Substitutions in a nanobody against a putative actinomycete kinase

The target was a putative kinase from Actinomycetes, possibly a single domain of the protein. Its site comprised a helical face, neighbouring strands and nearby loops, and the binder was a 112-residue nanobody.

Target sequence: MTRLLITRGLPASGKTTFARTLQPHVVRVNRDDLRRMLHGRRLYTDRAEAEVSLAQRAAVDALLGRGVSVIVDDTNLRDDAVRRWAATAARHGAGFEVHDFTDVPLEECIRRDAGRDEDDRVGADGIRRMHALYLAGPADGPGV

Starting nanobody: EVQLVESGGGLVQAGGSLRLSCVASGIIVSKEAMAWYRQPPGNERDWVATIFRKAIVYADSVKGRFTVSRDNAKNTLYLQMNSLEPEDTATYYCWDFNNNIWGQGTLVTVSS

Predicted starting complex, target first:
Amino acid sequence: MTRLLITRGLPASGKTTFARTLQPHVVRVNRDDLRRMLHGRRLYTDRAEAEVSLAQRAAVDALLGRGVSVIVDDTNLRDDAVRRWAATAARHGAGFEVHDFTDVPLEECIRRDAGRDEDDRVGADGIRRMHALYLAGPADGPGV
Amino acid sequence: EVQLVESGGGLVQAGGSLRLSCVASGIIVSKEAMAWYRQPPGNERDWVATIFRKAIVYADSVKGRFTVSRDNAKNTLYLQMNSLEPEDTATYYCWDFNNNIWGQGTLVTVSS
Repeated sequence: MTRLLITRGLPASGKTTFARTLQPHVVRVNRDDLRRMLHGRRLYTDRAEAEVSLAQRAAVDALLGRGVSVIVDDTNLRDDAVRRWAATAARHGAGFEVHDFTDVPLEECIRRDAGRDEDDRVGADGIRRMHALYLAGPADGPGV
Repeated sequence: EVQLVESGGGLVQAGGSLRLSCVASGIIVSKEAMAWYRQPPGNERDWVATIFRKAIVYADSVKGRFTVSRDNAKNTLYLQMNSLEPEDTATYYCWDFNNNIWGQGTLVTVSS
């Protein structure tokens, strides 16, 4: 049965390690790779991100439509990201799985990220902002 | 050094069950991305299942019949195989992603 799998978690939480163990048996789709492929570097402008999202949705829809199982290896931290991918799986009659890495501690993600190649590194400030925005409760706010 | 040793293979009738073990040394099984693969006679290795932390994914051909688990105290990865079919006949290997280390394999033969 065709499946759509997604990862969810901070950078350097282990998502890509997991996704790579599934390749080539489950096809991996990743936004950072698409950013580099489509634009030569990670631009993060509104227009560039819209093009990345268009390409991502098109690839996932086409692969699922041909009976190919896919893992979306991204942070997927927004609540609507999970709902949108669940809807995508449902449109294709595919199984849907969320593989959640949000229980990996923030400081561990920062430590692991620092050891990554420069091209893959997000940086401590970026990871802290993602955590504050999507994962922290009010008591955890920036600067703690 | 990293070593992986599979055991528990053998001859079983179709519809039967078997549990394979992969005892690890030089790594901590609960911290590694690990997988089970199988190689049918005269064929390439096929992916069976992956485990990393809480995440477990099965190949479609075994989903619902096979279960991966760990015993952290014994540093051991397990593959519980139920409802075995002749097509499951293969040498089964465990694999550690980070070190790219394979065990030597354990043969499972499922007879009609």

Residues are numbered sequentially along each chain, not by an antibody scheme. Every structure and binding outcome here came from computation rather than experiment.

At the start, the nanobody's CDR2 lay across the target's helix residues Phe18, Thr21 and Leu22, reaching strand residues Leu5 and His99 and loop residues Phe101, Asp103 and Val104. CDR3 also met the helix, while framework residues Asp60 and Lys63 formed salt bridges to the target's Arg3 and Glu97, respectively. Each mutant was built on the best design so far and compared with it.

The first mutant was R53S. Arg53, in CDR2, had rested against the target's Phe101 and Val104 and formed a salt bridge with Asp103. Swapping in serine was predicted to leave a far weaker binder, and the substitution was dropped. No reliable complex emerged, perhaps because serine was too short to cover that loop.

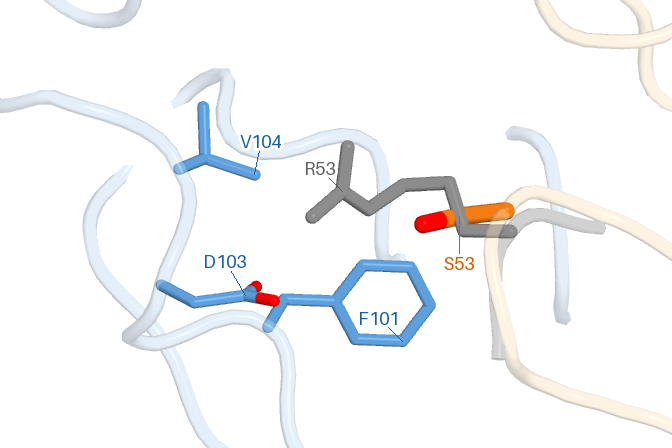
R53S near the target's Phe101, Asp103 and Val104, with the old side chain gray, the new one orange and target residues blue. Here and below, any dashes link polar atoms that lie close in one sampled model; only those that persist from model to model count as bonds in the text.

T50I changed a CDR2 threonine that touched the target's Phe18, Thr21 and Leu22 and hydrogen-bonded to Thr21. On evaluation, this mutant was a looser binder in the model and was set aside. Isoleucine kept Thr21 and Leu22 but lost Phe18 and the hydrogen bond. The nanobody's Trp47 and Trp95 also lost helix contacts, suggesting that the bulkier side chain disturbed the fit.

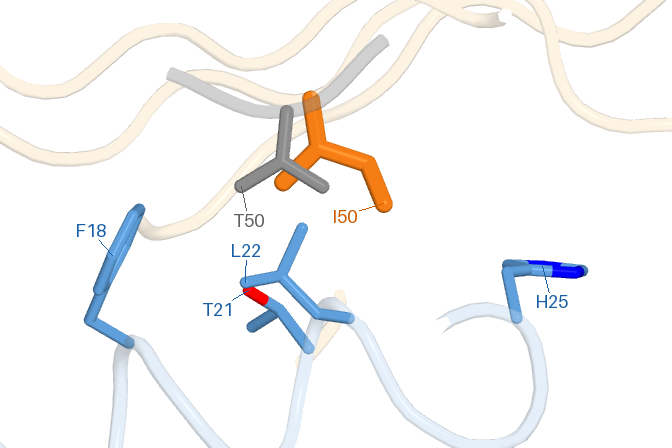
T50I beside the target's Phe18, Thr21 and Leu22.

V57L lengthened a CDR2 side chain nestled among the target's Leu5, Phe18 and Leu22. It probably impaired binding severely, by the prediction, and valine stayed. The mutant had no dependable pose. Leucine is also hydrophobic, so its size or branching may have been the obstacle.

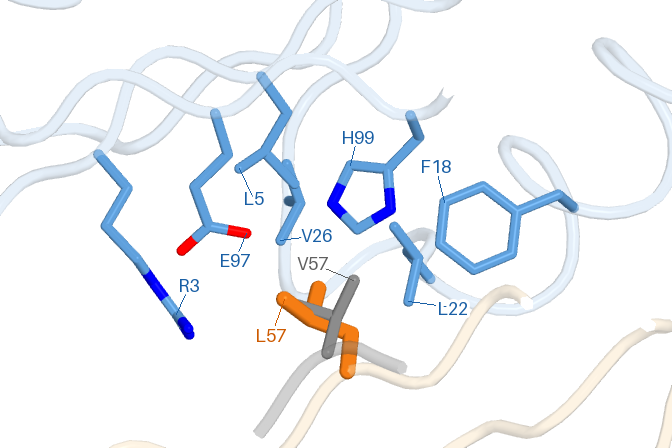
V57L among the target's Leu5, Phe18 and Leu22.

The next mutant combined A33G, F52L and Y58R. Ala33, in CDR1, had grazed the target's Thr17 and Thr21. In CDR2, Phe52 had contacted the target's Gly14, Thr17, Phe18 and Phe101, and Tyr58 had hydrogen-bonded through its backbone to Arg3. With these included, the nanobody was expected to underperform badly, and none was kept. The docking was uncertain, and no single substitution could be blamed.

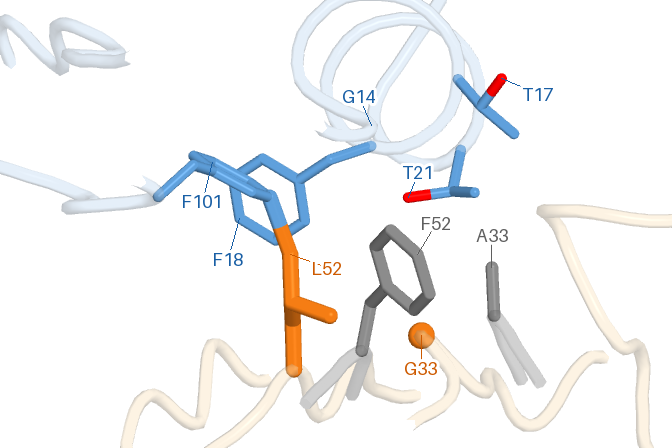
F52L and A33G near the target's Thr17, Phe18, Thr21 and Phe101.

F52S alone removed the CDR2 ring lying between the target's helix and Phe101. The swap left a much weaker predicted binder and was discarded. No convincing pose was found, plausibly because a small polar residue could not fill this hydrophobic space.

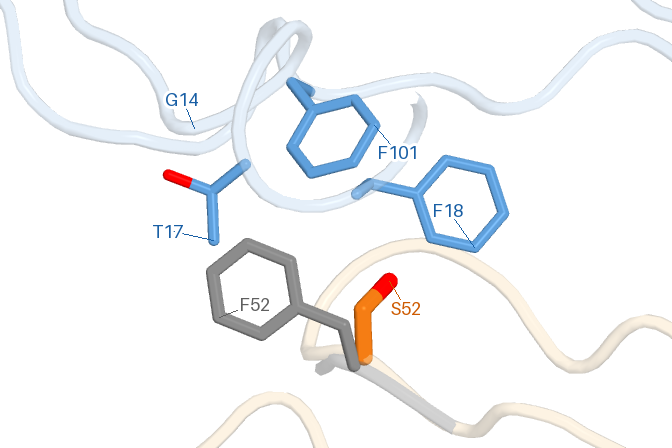
F52S laid onto the earlier design's pose, beside the target's Gly14, Thr17, Phe18 and Phe101.

F52V, A55I and Y58Q came together in CDR2, altering that same ring, an alanine against the target's Phe18 and His99, and the tyrosine beside Arg3. The resulting nanobody was computed to bind far more loosely and was not retained. Its placement was unreliable. Valine might have left a gap or isoleucine caused crowding, but these effects were not separated.

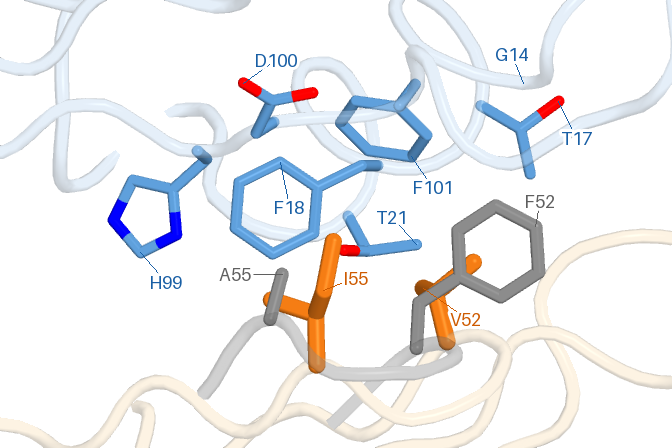
F52V and A55I near the target's Phe18, His99 and Phe101.

I56L changed a CDR2 residue that only brushed the target's His99. It probably made little difference to predicted binding, and isoleucine remained. Leucine was equally peripheral, which likely explained the tolerance.

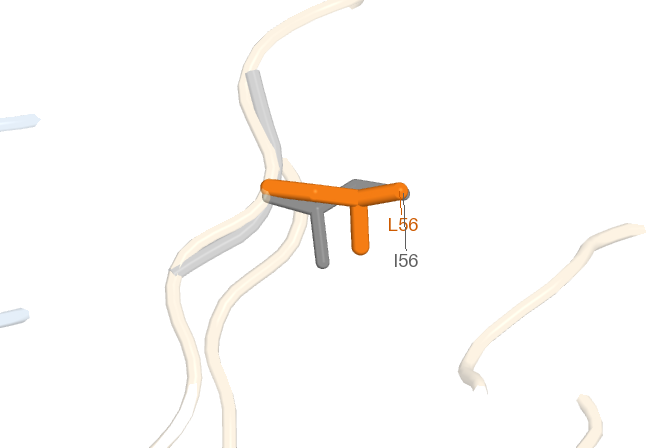
I56L, with no target residue close enough to be drawn.

V57G, Y58K and F97I replaced the valine in the target's hydrophobic patch, the tyrosine beside Arg3, and a CDR3 phenylalanine lying on the target's Thr17, Arg20 and Thr21. Carrying all three, the mutant was expected to fall far behind the best design so far and was abandoned. It lacked a trustworthy pose. Glycine would have removed hydrophobic packing, though its share of the loss was unknown.

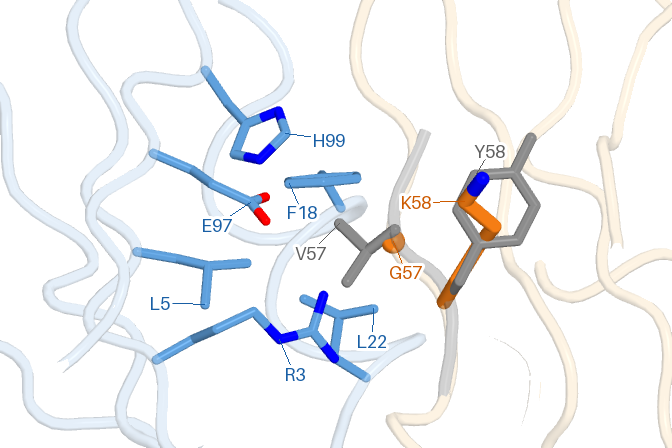
V57G and Y58K laid onto the earlier design's pose, near the target's Arg3, Leu5, Phe18 and Leu22.

T50R, F52Y and Y58A changed two CDR2 residues against the target's Phe18, plus the neighbour of Arg3. These swaps gave a far weaker binder in the computation and were rejected. The complex could not be placed with confidence. A long, charged arginine may have fitted poorly against the helix, but it was not tested alone.

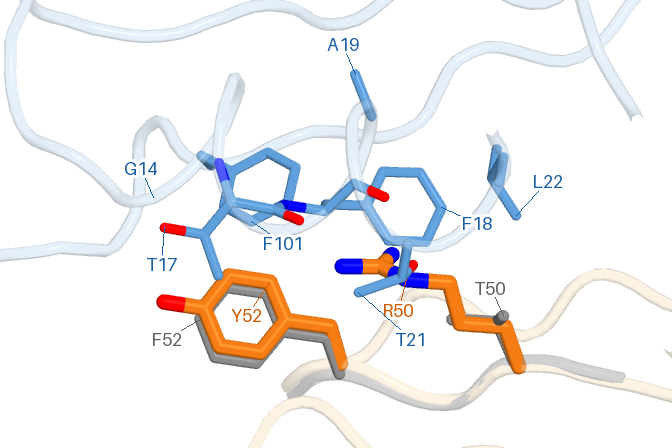
T50R and F52Y laid onto the earlier design's pose, against the target's Phe18, Thr21, Leu22 and Phe101.

R53Y replaced the arginine that met the target's Phe101, Asp103 and Val104. This mutant was evaluated as a tighter predicted binder and became the best design so far. Tyrosine lay against all three residues and hydrogen-bonded to Asp103, although the nanobody's Thr50 lost its hydrogen bond. A broad ring with a polar tip apparently suited this partly hydrophobic loop, making the salt bridge dispensable.

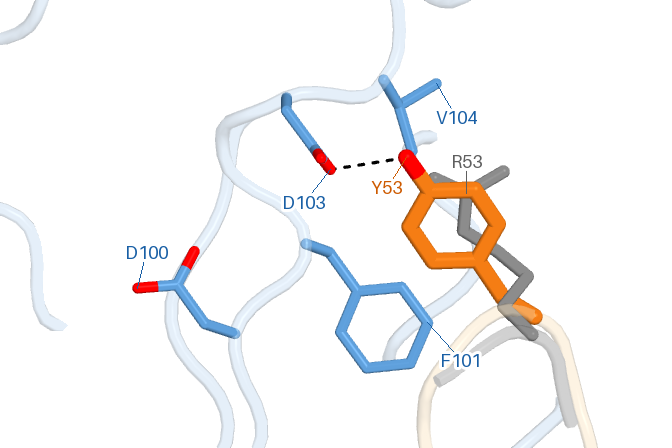
R53Y beside the target's Phe101, Asp103 and Val104.

Y53I, V57I and Y58W altered the new tyrosine on that loop, the valine now touching the target's His99 as well, and the residue bonded to Arg3. Together they probably impaired modelled binding greatly, and they were not adopted. No credible pose remained. Lost loop coverage or crowding at nanobody position 57 could have contributed.

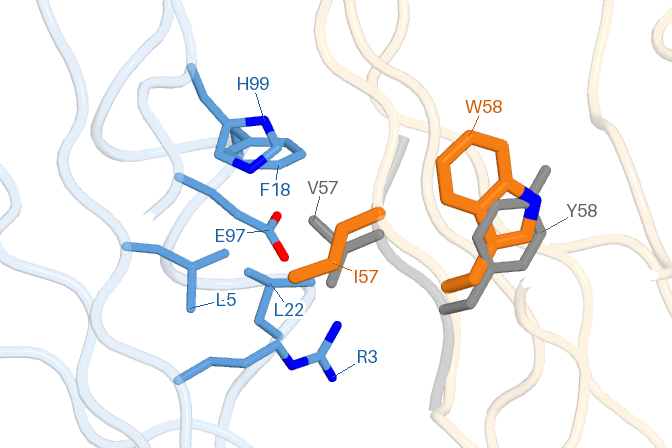
V57I and Y58W near the target's Arg3, Leu5, Phe18 and Leu22.

A55S added a hydroxyl to the CDR2 alanine then touching the target's Phe18, His99 and Phe101. With serine included, the nanobody was predicted to outbind the best design so far, and it was carried forward with Tyr53. Ser55 kept Phe18 and His99, lost Phe101 and formed a hydrogen bond to His99. That bond, gained with little added bulk, was the likely benefit.

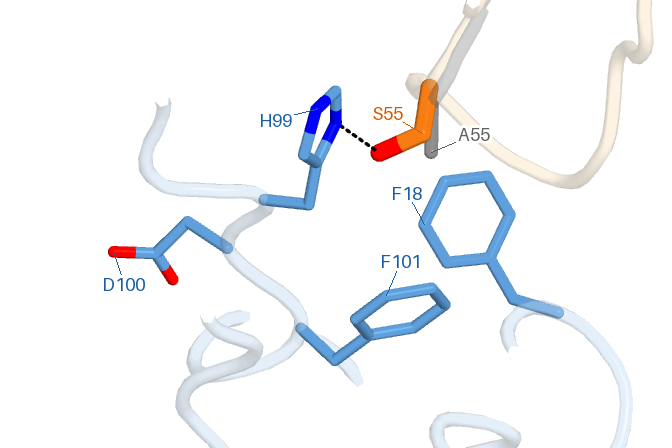
A55S near the target's Phe18, His99 and Phe101.

F52Y, S55D and Y58H changed the CDR2 ring against the target's Phe18 and Phe101, the serine bonded to His99 and the tyrosine bonded to Arg3. Swapping them in left a much weaker predicted binder, so they were dropped. All three new residues kept their predecessors' contacts, which therefore did not explain the result.

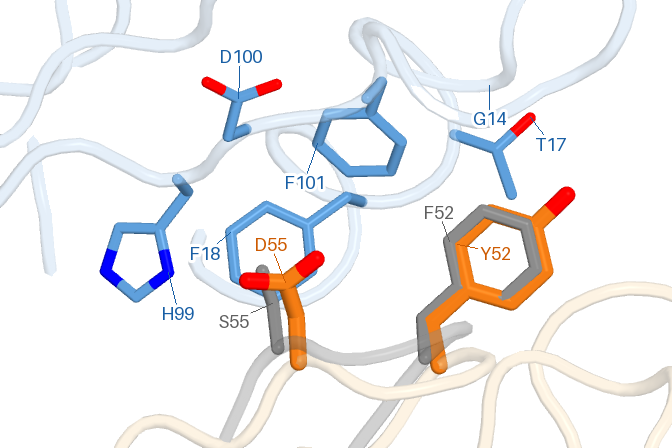
F52Y and S55D near the target's Phe18, His99 and Phe101.

A33S, F52P and Y53F changed the alanine skimming the target's helix, the ring against Phe18 and the tyrosine bonded to Asp103. The mutant was assessed as a far looser binder in the model and was discarded. Its pose was unresolved. Proline may have distorted CDR2, and phenylalanine lacked tyrosine's hydroxyl, but neither effect was isolated.

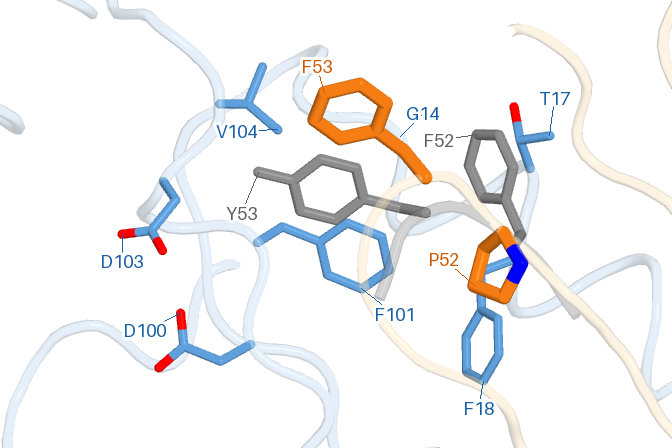
Y53F and F52P near the target's Phe18, Phe101, Asp103 and Val104.

F52L, F97Y and N98K replaced the CDR2 ring against the target's Gly14, Thr17, Phe18 and Phe101, the CDR3 ring on the helix, and a CDR3 asparagine grazing Thr17. The combination probably improved binding, according to the model, and was kept. Leu52 lost only Thr17, Tyr97 preserved the helix contacts, and Lys98 made no lasting contact. The nanobody's Thr50 regained its hydrogen bond, Tyr53 switched its bond from the target's Asp103 to Arg112, and Tyr37 lost its bond to the target's His25. No substitution could be credited alone, but leucine was evidently acceptable at position 52, despite its earlier appearance in a poorly predicted mutant.

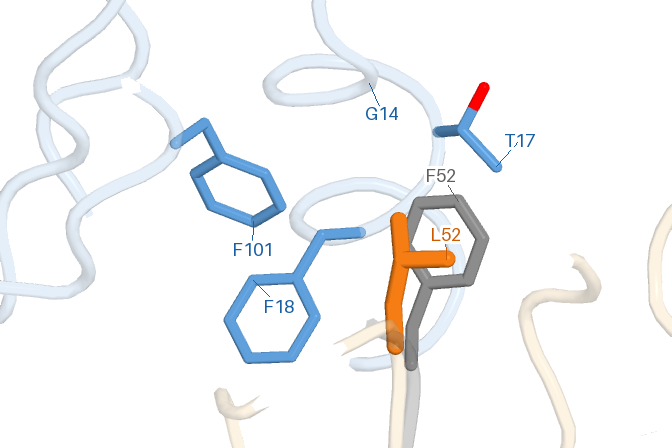
F52L beside the target's Gly14, Thr17, Phe18 and Phe101.

The best design overall carried F52L, R53Y, A55S, F97Y and N98K. It was predicted to bind far better than the starting nanobody, with a confidently modelled interface.

Final nanobody: EVQLVESGGGLVQAGGSLRLSCVASGIIVSKEAMAWYRQPPGNERDWVATILYKSIVYADSVKGRFTVSRDNAKNTLYLQMNSLEPEDTATYYCWDYKNNIWGQGTLVTVSS

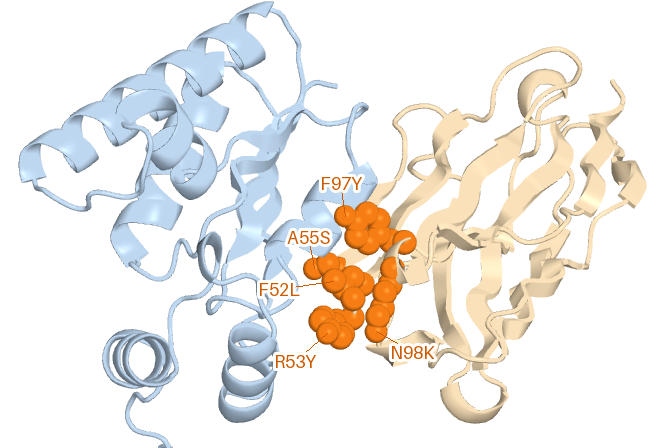
The final complex, with the target pale blue, the nanobody pale orange and side chains differing from the start as orange spheres.

For this target, the predictions favored a closely fitted CDR2 around the target's Phe18. On the nanobody, that meant a compact threonine at 50, hydrophobic leucine or phenylalanine at 52, and valine at 57. They favored tyrosine at 53 to cover the target's Phe101 and Val104 while offering a hydrogen bond, and serine at 55 to bond with its His99. The best design also retained an aromatic residue at 97 against the helix, the salt bridges from Lys54, Asp60 and Lys63, and Tyr58, which was only ever replaced in combinations predicted to bind far worse. The changes to avoid, by these predictions, were shrinking position 52 or 53 to serine and adding bulk at 50 or 57.